# Reading an antibody interface on a polyhydroxyalkanoic acid system protein, edit by edit

The target is a polyhydroxyalkanoic acid system protein from Spongiibacteraceae, and the binder is an antibody Fv, with one heavy-chain and one light-chain variable domain. Nothing here has been measured in a lab: the structures, and the call on each edit, come from a model's computed view of the interface.

Target sequence: MANIQITHDYTMPADELKAKIDELAAEMAGRYQLQCTWSADNCMKFQRSGASGEIRINDGHLALSLKLGMMLGAFKSTIEKDMKKFLIDTIR

Starting design: VH: QVQLLQSGAELVRPGASVTLSCKASGYNFTGYIFHWVKQTPVRGLDWIGAFLPSFDAAASNQKVKGRAILTADKSSSTAYMELRSLTSEDSAVYYCTRTDLFTYFAVWGTGTTVTVSS VL: DVLMTQTPLSLPVSLGGQASISCRSSQSLLDDDGDTIVEWYLQKPGQSPKLLIYKVRNRASGVPDRFSGSGSGTDFTLKISRVETEDLGVYYCFQSENYPYTFGGGTKLEIK

Co-folded model of the target and the binder:
């Protein structure tokens, strides 16, 4: 099982942050066919057969974790770079 | 209904290159990983590599790195494998097979026989 | 690379009999989550391989319950009860826990 863990700092207000996380969720749903749901005010879960993950919001910090099916293990670094780039580009 | 349609048999000379194709029909091409598997009577099945269209990224077994070039054309829903510098050891049946991003080889092509005539 | 060693290479069996195929990995395939991704494929003569078992013990859709998978760590087994003519072919184990992914050498199931 390949694991991706990313932390990212932000300064935008909480309402704006949640809108940006919704934008990320839409991208992940289209690209990876993931179901994305808010499980709490500060946590979004990602789910499909063979993969799971979450984004947790901790006042000024995001923690993104994603467990990949082993068939994606060969592509872990590519996926991680793509997600880091998205966070940098959209969440300040 | 999902199908993987592979190109026809190839007869090639040592030192040449060959390009094998694998056309996916009946579904969204970018939602899956496309793998190539080699089969010979002596060694059986042998994983060559995979292409992930959503990231335009390839990964291959070290045994064939540098000789196997994996690509895809999203507009035609076709995965490709080019094998370069062929030898008699490359004579085999080559399968394409796919997984979704997180599962198993559930869909297989019918195979392409490559014969390298020495 | 993870070496997957299958035994036997050839397995003659009587119709209605039982078959057992062993696959051993060169290292533990238990991942950090407690999961193991080992699969079994059957290739019938003249056909492409077909998935039988995934995640060590789960039967793929349409696979009869006379097929069962078991094992952990480095030792994995496929058992076939009441062997039928449609079960004849070459069986391969496969691991995708560790890149590069590797198949076993195959076991040919044939009638005595």
């Amino acid at each position: 099982m390949a694991n991706i863990q990313i932390t990212h700092d932000y300064t935008m207000p909480a309402d704006e942050l949640k809108a940006k996380i919704d934008e990320l969720a839409a991208e992940m749903a289209g690209r990876y066919q993931l179901q994305c749901t808010w499980s709490a005010d500060n946590c979004m879960k990602f789910q499909r057969s063979g993969a799971s993950g979450e984004i947790r919001i901790n006042d000024g910090h995001l923690a993104l974790s994603l467990k990949l099916g082993m068939m994606l293990g060969a592509f872990k670094s590519t996926i991680e770079k793509d997600m880091k780039k998205f966070l940098i580009d959209t969440i300040r | 209904q999902v199908q993987l349609l592979q190109s026809g048999a190839e007869l090639v000379r040592p030192g040449a290159s060959v390009t094998l194709s694998c056309k996916a029909s009946g579904y969204n091409f970018t939602g899956y990983i496309f793998h190539w598997v080699k089969q010979t009577p002596v060694r059986g099945l042998d994983w060559i590599g995979a292409f992930l269209p959503s990231f335009d990224a390839a990964a291959s077994n070290q045994k064939v790195k540098g000789r196997a070039i994996l690509t895809a054309d999203k507009s035609s829903s076709t995965a490709y494998m080019e094998l370069r510098s062929l030898t008699s050891e490359d004579s085999a049946v080559y399968y394409c097979t796919r997984t979704d991003l997180f599962t198993y080889f559930a869909v297989w092509g019918t195979g392409t026989t490559v014969t390298v005539s020495s | 690379d993870v070496l997957m060693t299958q035994t036997p290479l050839s397995l003659p069996v009587s119709l209605g009999g039982q078959a057992s195929i062993s696959c051993r990995s060169s290292q533990s395939l238990l991942d950090d989550d407690g999961d193991t991704i080992v699969e079994w494929y059957l290739q019938k003569p003249g056909q492409s391989p077909k998935l039988l078992i995934y995640k060590v013990r789960n039967r793929a859709s349409g696979v009869p319950d006379r097929f069962s998978g078991s094992g952990s760590g480095t030792d994995f087994t496929l058992k076939i009860s009441r062997v039928e003519t449609e079960d004849l072919g070459v069986y391969y184990c496969f691991q995708s826990e560790n890149y590069p992914y590797t198949f076993g050498g195959g076991t040919k199931l044939e009638i005595k």

Numbering simply runs along each chain as shown, so it won't match the usual antibody schemes.

In the starting pose, the antibody sits over the target's 70–75 loop (M70, M71, L72, G73, A74, F75), and also reaches R31, Y32, T78 and I79. Heavy-chain CDR-H2 lays three alanines (A50, A57, A59) and L52 against target F75, while heavy-chain F55 reaches toward Y32 and I79. CDR-H3 covers M71 and its surroundings. On the light chain, D31 sits by the target's M1, D33 forms a salt bridge with K67, and Y101 hydrogen-bonds to the backbone of M70 and M71.

Each mutant below is compared with the parent sequence, meaning the best-ranked design at that point.

## CDR-H3 and its neighbors over the 70–75 loop

The first mutant carries one edit, heavy-chain F102E, in CDR-H3. It was evaluated for its effect on binding to the target, and the predicted call is neutral. F102 packs against target R48 and L72; the glutamate keeps no steady contact with either. Swapping a large aromatic for a charged side chain costs little here, which suggests that F102's contacts weren't contributing much. The parent sequence stays as it was.

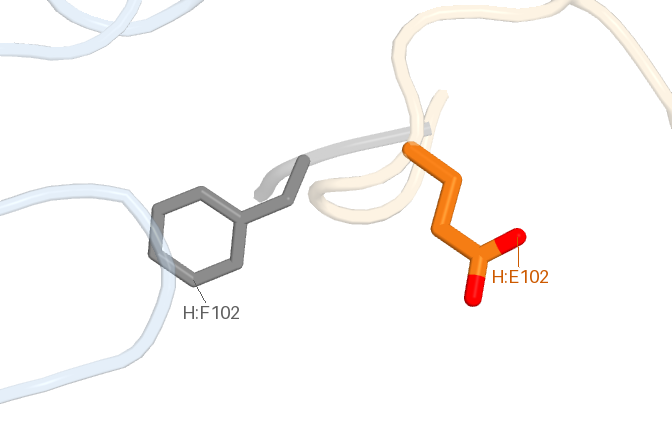
Close-up of heavy-chain F102E, with the old side chain in gray, the new one in orange and the old binder laid onto the new pose; no target residue is close enough to be drawn. The close-ups each come from a single predicted structure, whose polar contacts are dashed; the discussion ignores those that don't recur across predictions.

The next mutant has four edits: heavy-chain A57L and F102E, plus light-chain I37Y and Y99V. Once they are introduced together, the interaction between this binder and the target is predicted to strengthen. L57 still packs on F75 and adds I79. Light-chain Y37 now packs on M70, which I37 only grazed, and V99 keeps Y99's contact with A74. The pose shifts too: heavy-chain A58 gains a backbone hydrogen bond to T78, while F55 gives up T78, I79 and D82. F102E alone was neutral, so the gain probably needs the other edits, but nothing here separates them. All four are carried forward.

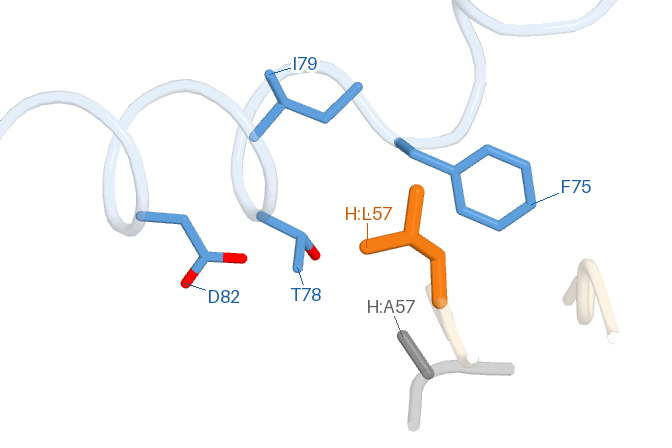
Close-up of heavy-chain A57L, with target residues F75, T78, I79 and D82.

Now A59F, in heavy-chain CDR-H2. Against the target, this mutant is predicted to perform worse than the parent sequence. F59 keeps the contact with F75 and adds A74, yet the pose shifts, and A50's contact with F75 and A58's backbone hydrogen bond to T78 both disappear. The likely reason is size: a phenylalanine takes up much more room than an alanine, and its neighbors seem to pay for it. A59 stays.

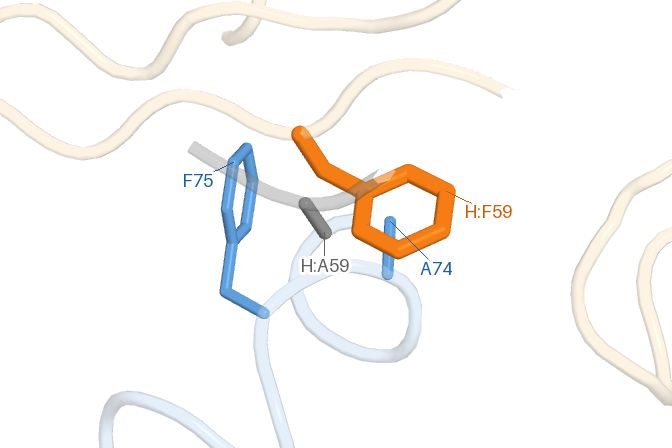
Close-up of heavy-chain A59F, with target residues A74 and F75.

Consider L101M, in CDR-H3. Relative to the parent sequence, the predicted affinity of this binder for the target is neither raised nor lowered. L101 only brushes M70, whereas M101 packs on M71. Leucine and methionine are both nonpolar and similar in bulk, which may be why the swap hardly registers. L101 stays.

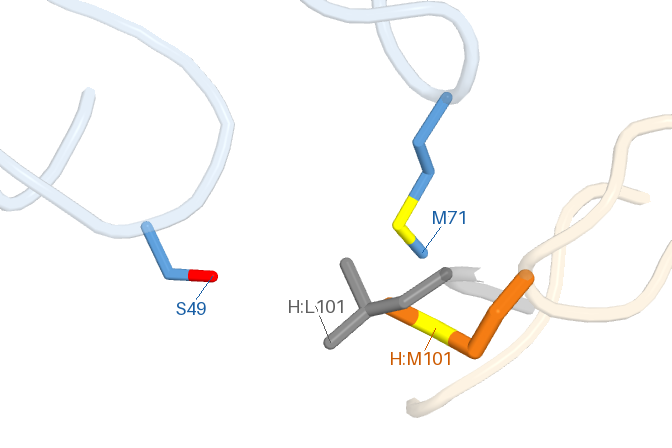
Close-up of heavy-chain L101M, with target residues S49 and M71.

Two positions earlier in the same loop is T99Y. Introducing it into the binder is predicted to raise its affinity for the target. T99 makes only a light touch on M71; Y99 packs firmly on it. The cost is heavy-chain Y104's contact with M70. A plausible reading is that the larger aromatic ring covers the nonpolar methionine better than a small threonine can. Y99 joins the parent sequence.

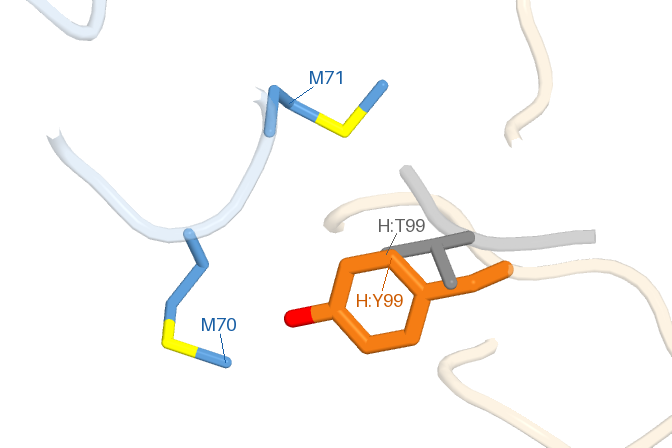
Close-up of heavy-chain T99Y, with target residues M70 and M71.

## The middle of CDR-H2 and the light-chain loops

Heavy-chain A58W was evaluated for its effect on binding to the target, and the predicted call is strongly unfavorable. In the parent sequence, A58 offers a backbone hydrogen bond to T78. With tryptophan there, the model doesn't settle on a trustworthy placement, so its new contacts can't be read. The probable problem is bulk, since tryptophan is the largest side chain and alanine one of the smallest. A58 stays.

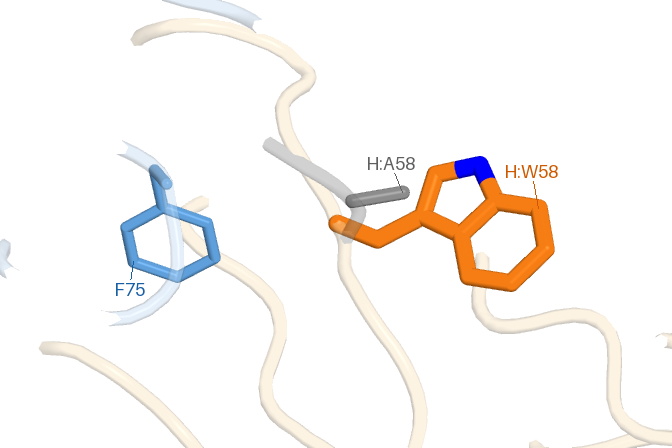
Close-up of heavy-chain A58W, with target residue F75.

Moving to light-chain CDR-L1, the edit is V38L. Once it is introduced, the interaction between this binder and the target is predicted to weaken. Neither V38 nor L38 holds a steady contact with the target, so the contacts don't explain the drop. V38 stays.

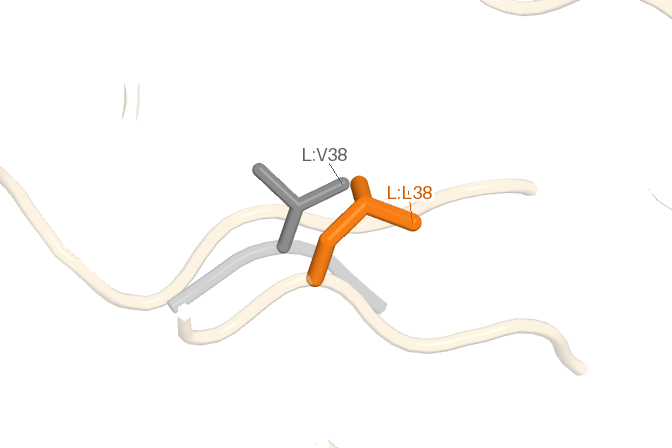
Close-up of light-chain V38L; no target residue is close enough to be drawn.

In CDR-L3, the edit is light-chain Y101D. Against the target, this mutant is predicted to perform far worse than the parent sequence. Y101 packs on A74 in the parent sequence, and the aspartate leaves no dependable pose to inspect. Trading a large aromatic for a smaller, negatively charged side chain probably suits this nonpolar contact poorly. Y101 stays.

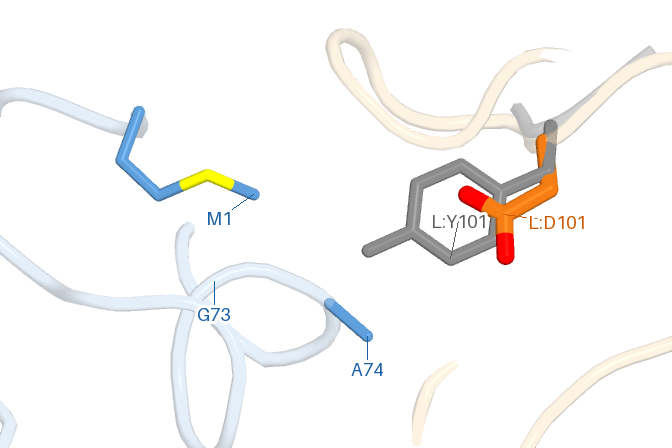
Close-up of light-chain Y101D, laid onto the earlier design's pose, with target residues M1, G73 and A74.

Consider a mutant with four edits: I33Y in heavy-chain CDR-H1, plus D31G, D32E and D33N in light-chain CDR-L1. Relative to the parent sequence, the predicted affinity of this binder for the target is lowered by a wide margin. Beforehand, I33 packs on M71 and F75, D31 packs on M1 and hydrogen-bonds to its backbone, and D32 hydrogen-bonds to N3; D33 has no steady contact. Afterward, no reliable pose remains. Several working contacts were disturbed at once, so the loss can't be pinned on any one edit. All four positions revert.

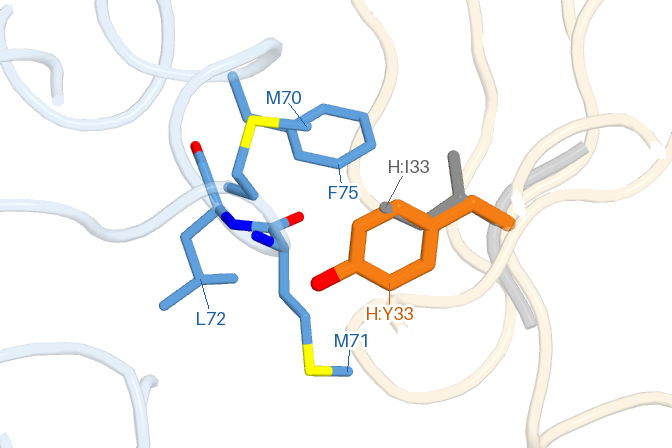
Close-up of heavy-chain I33Y, with target residues M70, M71, L72 and F75.

## CDR-H2 and CDR-H3 under larger changes

Back in CDR-H2, the edit is heavy-chain L57W. Introducing it into the binder is predicted to lower its affinity for the target. On paper W57 does more: it keeps L57's packing on Y32, F75 and I79, adds T78, and hydrogen-bonds to D82. But F55 loses Q33, R48 and L72. One inference is that the wider side chain disturbs its neighbor's fit, so more contacts at one position don't mean a better interface. L57 stays.

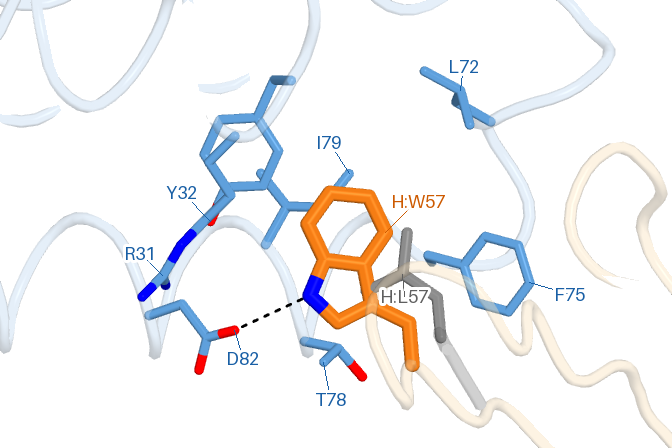
Close-up of heavy-chain L57W, with target residues R31, Y32, L72, F75, T78, I79 and D82.

Heavy-chain L101W was evaluated for its effect on binding to the target, and the predicted call is unfavorable. L101 now packs on M71. W101 swaps that for packing on M70 and L72 and a hydrogen bond to M70's backbone, while F55 loses L72. Methionine was tolerated here, so bulk is a reasonable suspect. L101 stays.

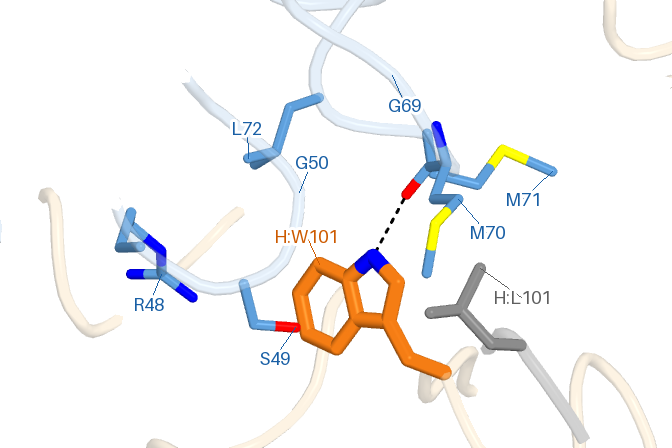
Close-up of heavy-chain L101W, with target residues R48, S49, G50, G69, M70, M71 and L72.

The next mutant combines heavy-chain F55Y and D100V with light-chain E97V and Y101H. Once they are introduced, the interaction between this binder and the target is predicted to weaken severely. F55 had been packing on Y32, Q33, R48 and L72, and Y101 on A74; D100 and E97 made only marginal contact with M71 and M1. No usable pose survives. Y101 also tolerated aspartate badly, but this mutant doesn't show which edit does the damage. None is kept.

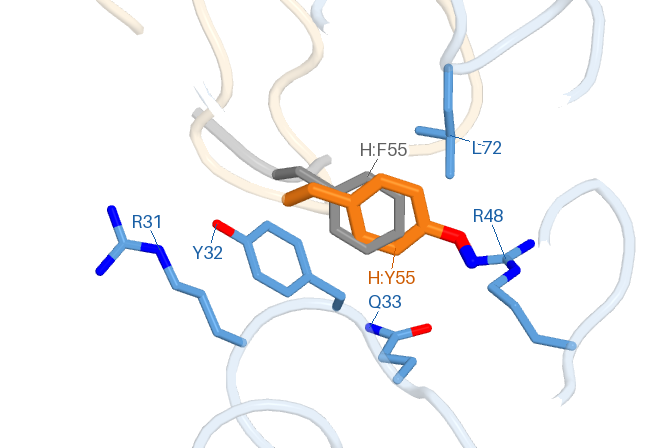
Close-up of heavy-chain F55Y, with target residues R31, Y32, Q33, R48 and L72.

Next is A50M, at the start of heavy-chain CDR-H2. Against the target, this mutant is predicted to perform far worse than the parent sequence. A50 packs on F75, and with methionine the model gives no placement worth interpreting. Methionine is nonpolar, so polarity is an unlikely culprit; its extra length is a better guess. A50 stays.

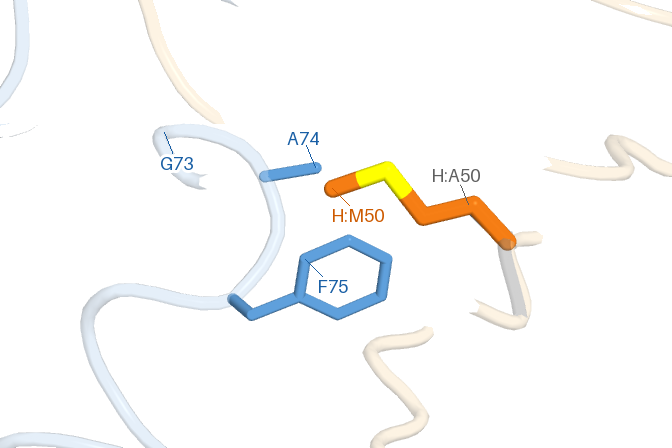
Close-up of heavy-chain A50M, laid onto the earlier design's pose, with target residues G73, A74 and F75.

Consider another set of four: heavy-chain L57R and Y99L, with light-chain D32G and Y37G. Relative to the parent sequence, the predicted affinity of this binder for the target is lowered greatly. R57 touches only T78, where L57 held Y32, F75 and I79. L99 still packs on M71 and adds M70. The two glycines, having no side chains to reach with, lose D32's hydrogen bond to N3 and Y37's packing on M70. The pose shifts as well, so the blame can't be divided. All four revert.

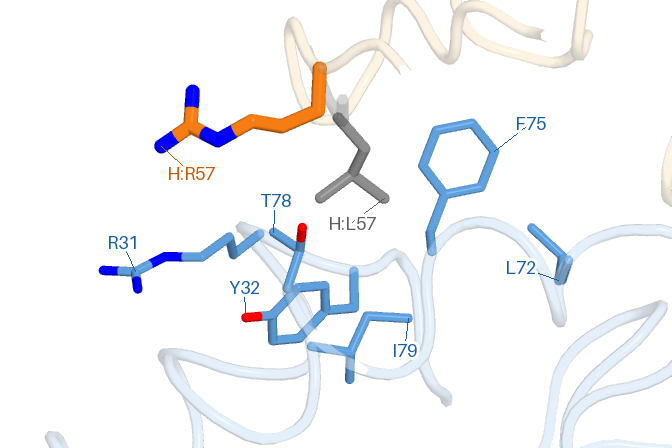
Close-up of heavy-chain L57R, with target residues R31, Y32, L72, F75, T78 and I79.

## CDR-H1 and the tip of CDR-H2

In CDR-H1, the edit is heavy-chain I33M. Introducing it into the binder is predicted to lower its affinity for the target. I33 and M33 pack on the same two residues, M71 and F75, so the contacts give no reason for the loss. I33 stays.

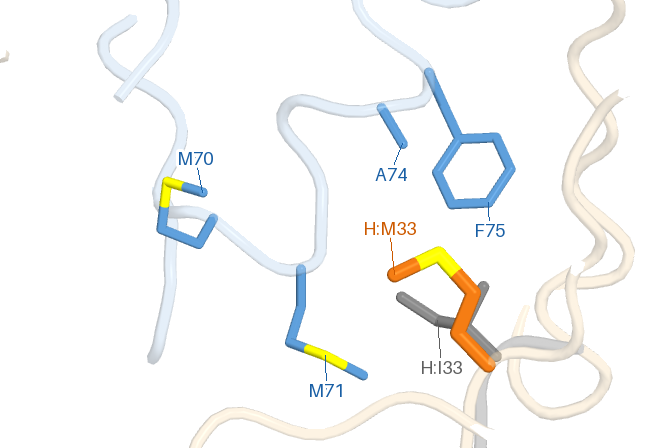
Close-up of heavy-chain I33M, with target residues M70, M71, F75 and A74.

At the tip of CDR-H2, the edit is heavy-chain F55L. It was evaluated for its effect on binding to the target, and the predicted call is favorable. F55 packs on Y32, Q33, R48 and L72. L55 keeps Y32 and Q33, gives up the other two, and gains a backbone hydrogen bond to R31. Perhaps the smaller nonpolar side chain lets the loop sit better. L55 is carried forward.

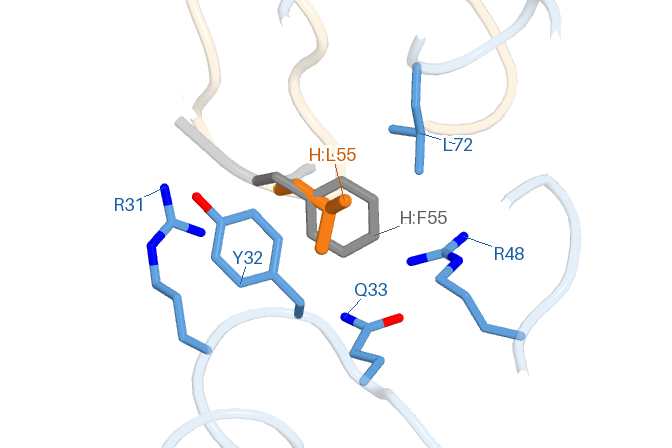
Close-up of heavy-chain F55L, with target residues R31, Y32, Q33, R48 and L72.

That makes the overall best design the one with heavy-chain F55L, A57L, T99Y and F102E, and light-chain I37Y and Y99V. It is predicted to be far better than the starting design, with a confident computed interface.

Final design: VH: QVQLLQSGAELVRPGASVTLSCKASGYNFTGYIFHWVKQTPVRGLDWIGAFLPSLDLAASNQKVKGRAILTADKSSSTAYMELRSLTSEDSAVYYCTRYDLETYFAVWGTGTTVTVSS VL: DVLMTQTPLSLPVSLGGQASISCRSSQSLLDDDGDTYVEWYLQKPGQSPKLLIYKVRNRASGVPDRFSGSGSGTDFTLKISRVETEDLGVYYCFQSENVPYTFGGGTKLEIK

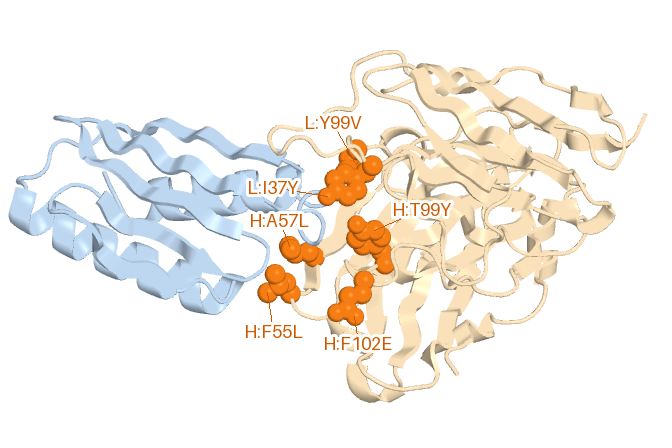
The whole final complex, with the target in pale blue, the binder in pale orange, and side chains that differ from the start as orange spheres.

## What this target wants from a binder

The predictions favor a snug, mostly nonpolar surface over M70, M71, A74 and F75, with polar contacts at the edges.

In heavy-chain CDR-H2, keep positions 50, 58 and 59 small. Alanine beat methionine, tryptophan and phenylalanine there, respectively, each tested alone. Position 57 favors leucine over tryptophan; its advantage over alanine is less certain, because that change came with others. At 55, leucine is favored over phenylalanine.

In CDR-H3, tyrosine at 99 is favored over threonine for covering M71. Position 101 accepts leucine or methionine but not tryptophan, and 102 seems indifferent to phenylalanine or glutamate, at least in the starting design. In CDR-H1, isoleucine at 33 is favored over methionine, for reasons the contacts don't show.

On the light chain, keep tyrosine at 101 and avoid aspartate. Valine at 38 is favored over leucine, even without touching the target. Y37 and V99 arrived in a mutant that improved, and D31 and D32 contact M1 and N3, but none of these four was tested alone, so treat them as sensible defaults.

The broader lesson is to avoid judging an edit by its own contacts alone. Several larger side chains gained contacts and still ranked worse, often as neighboring contacts were lost.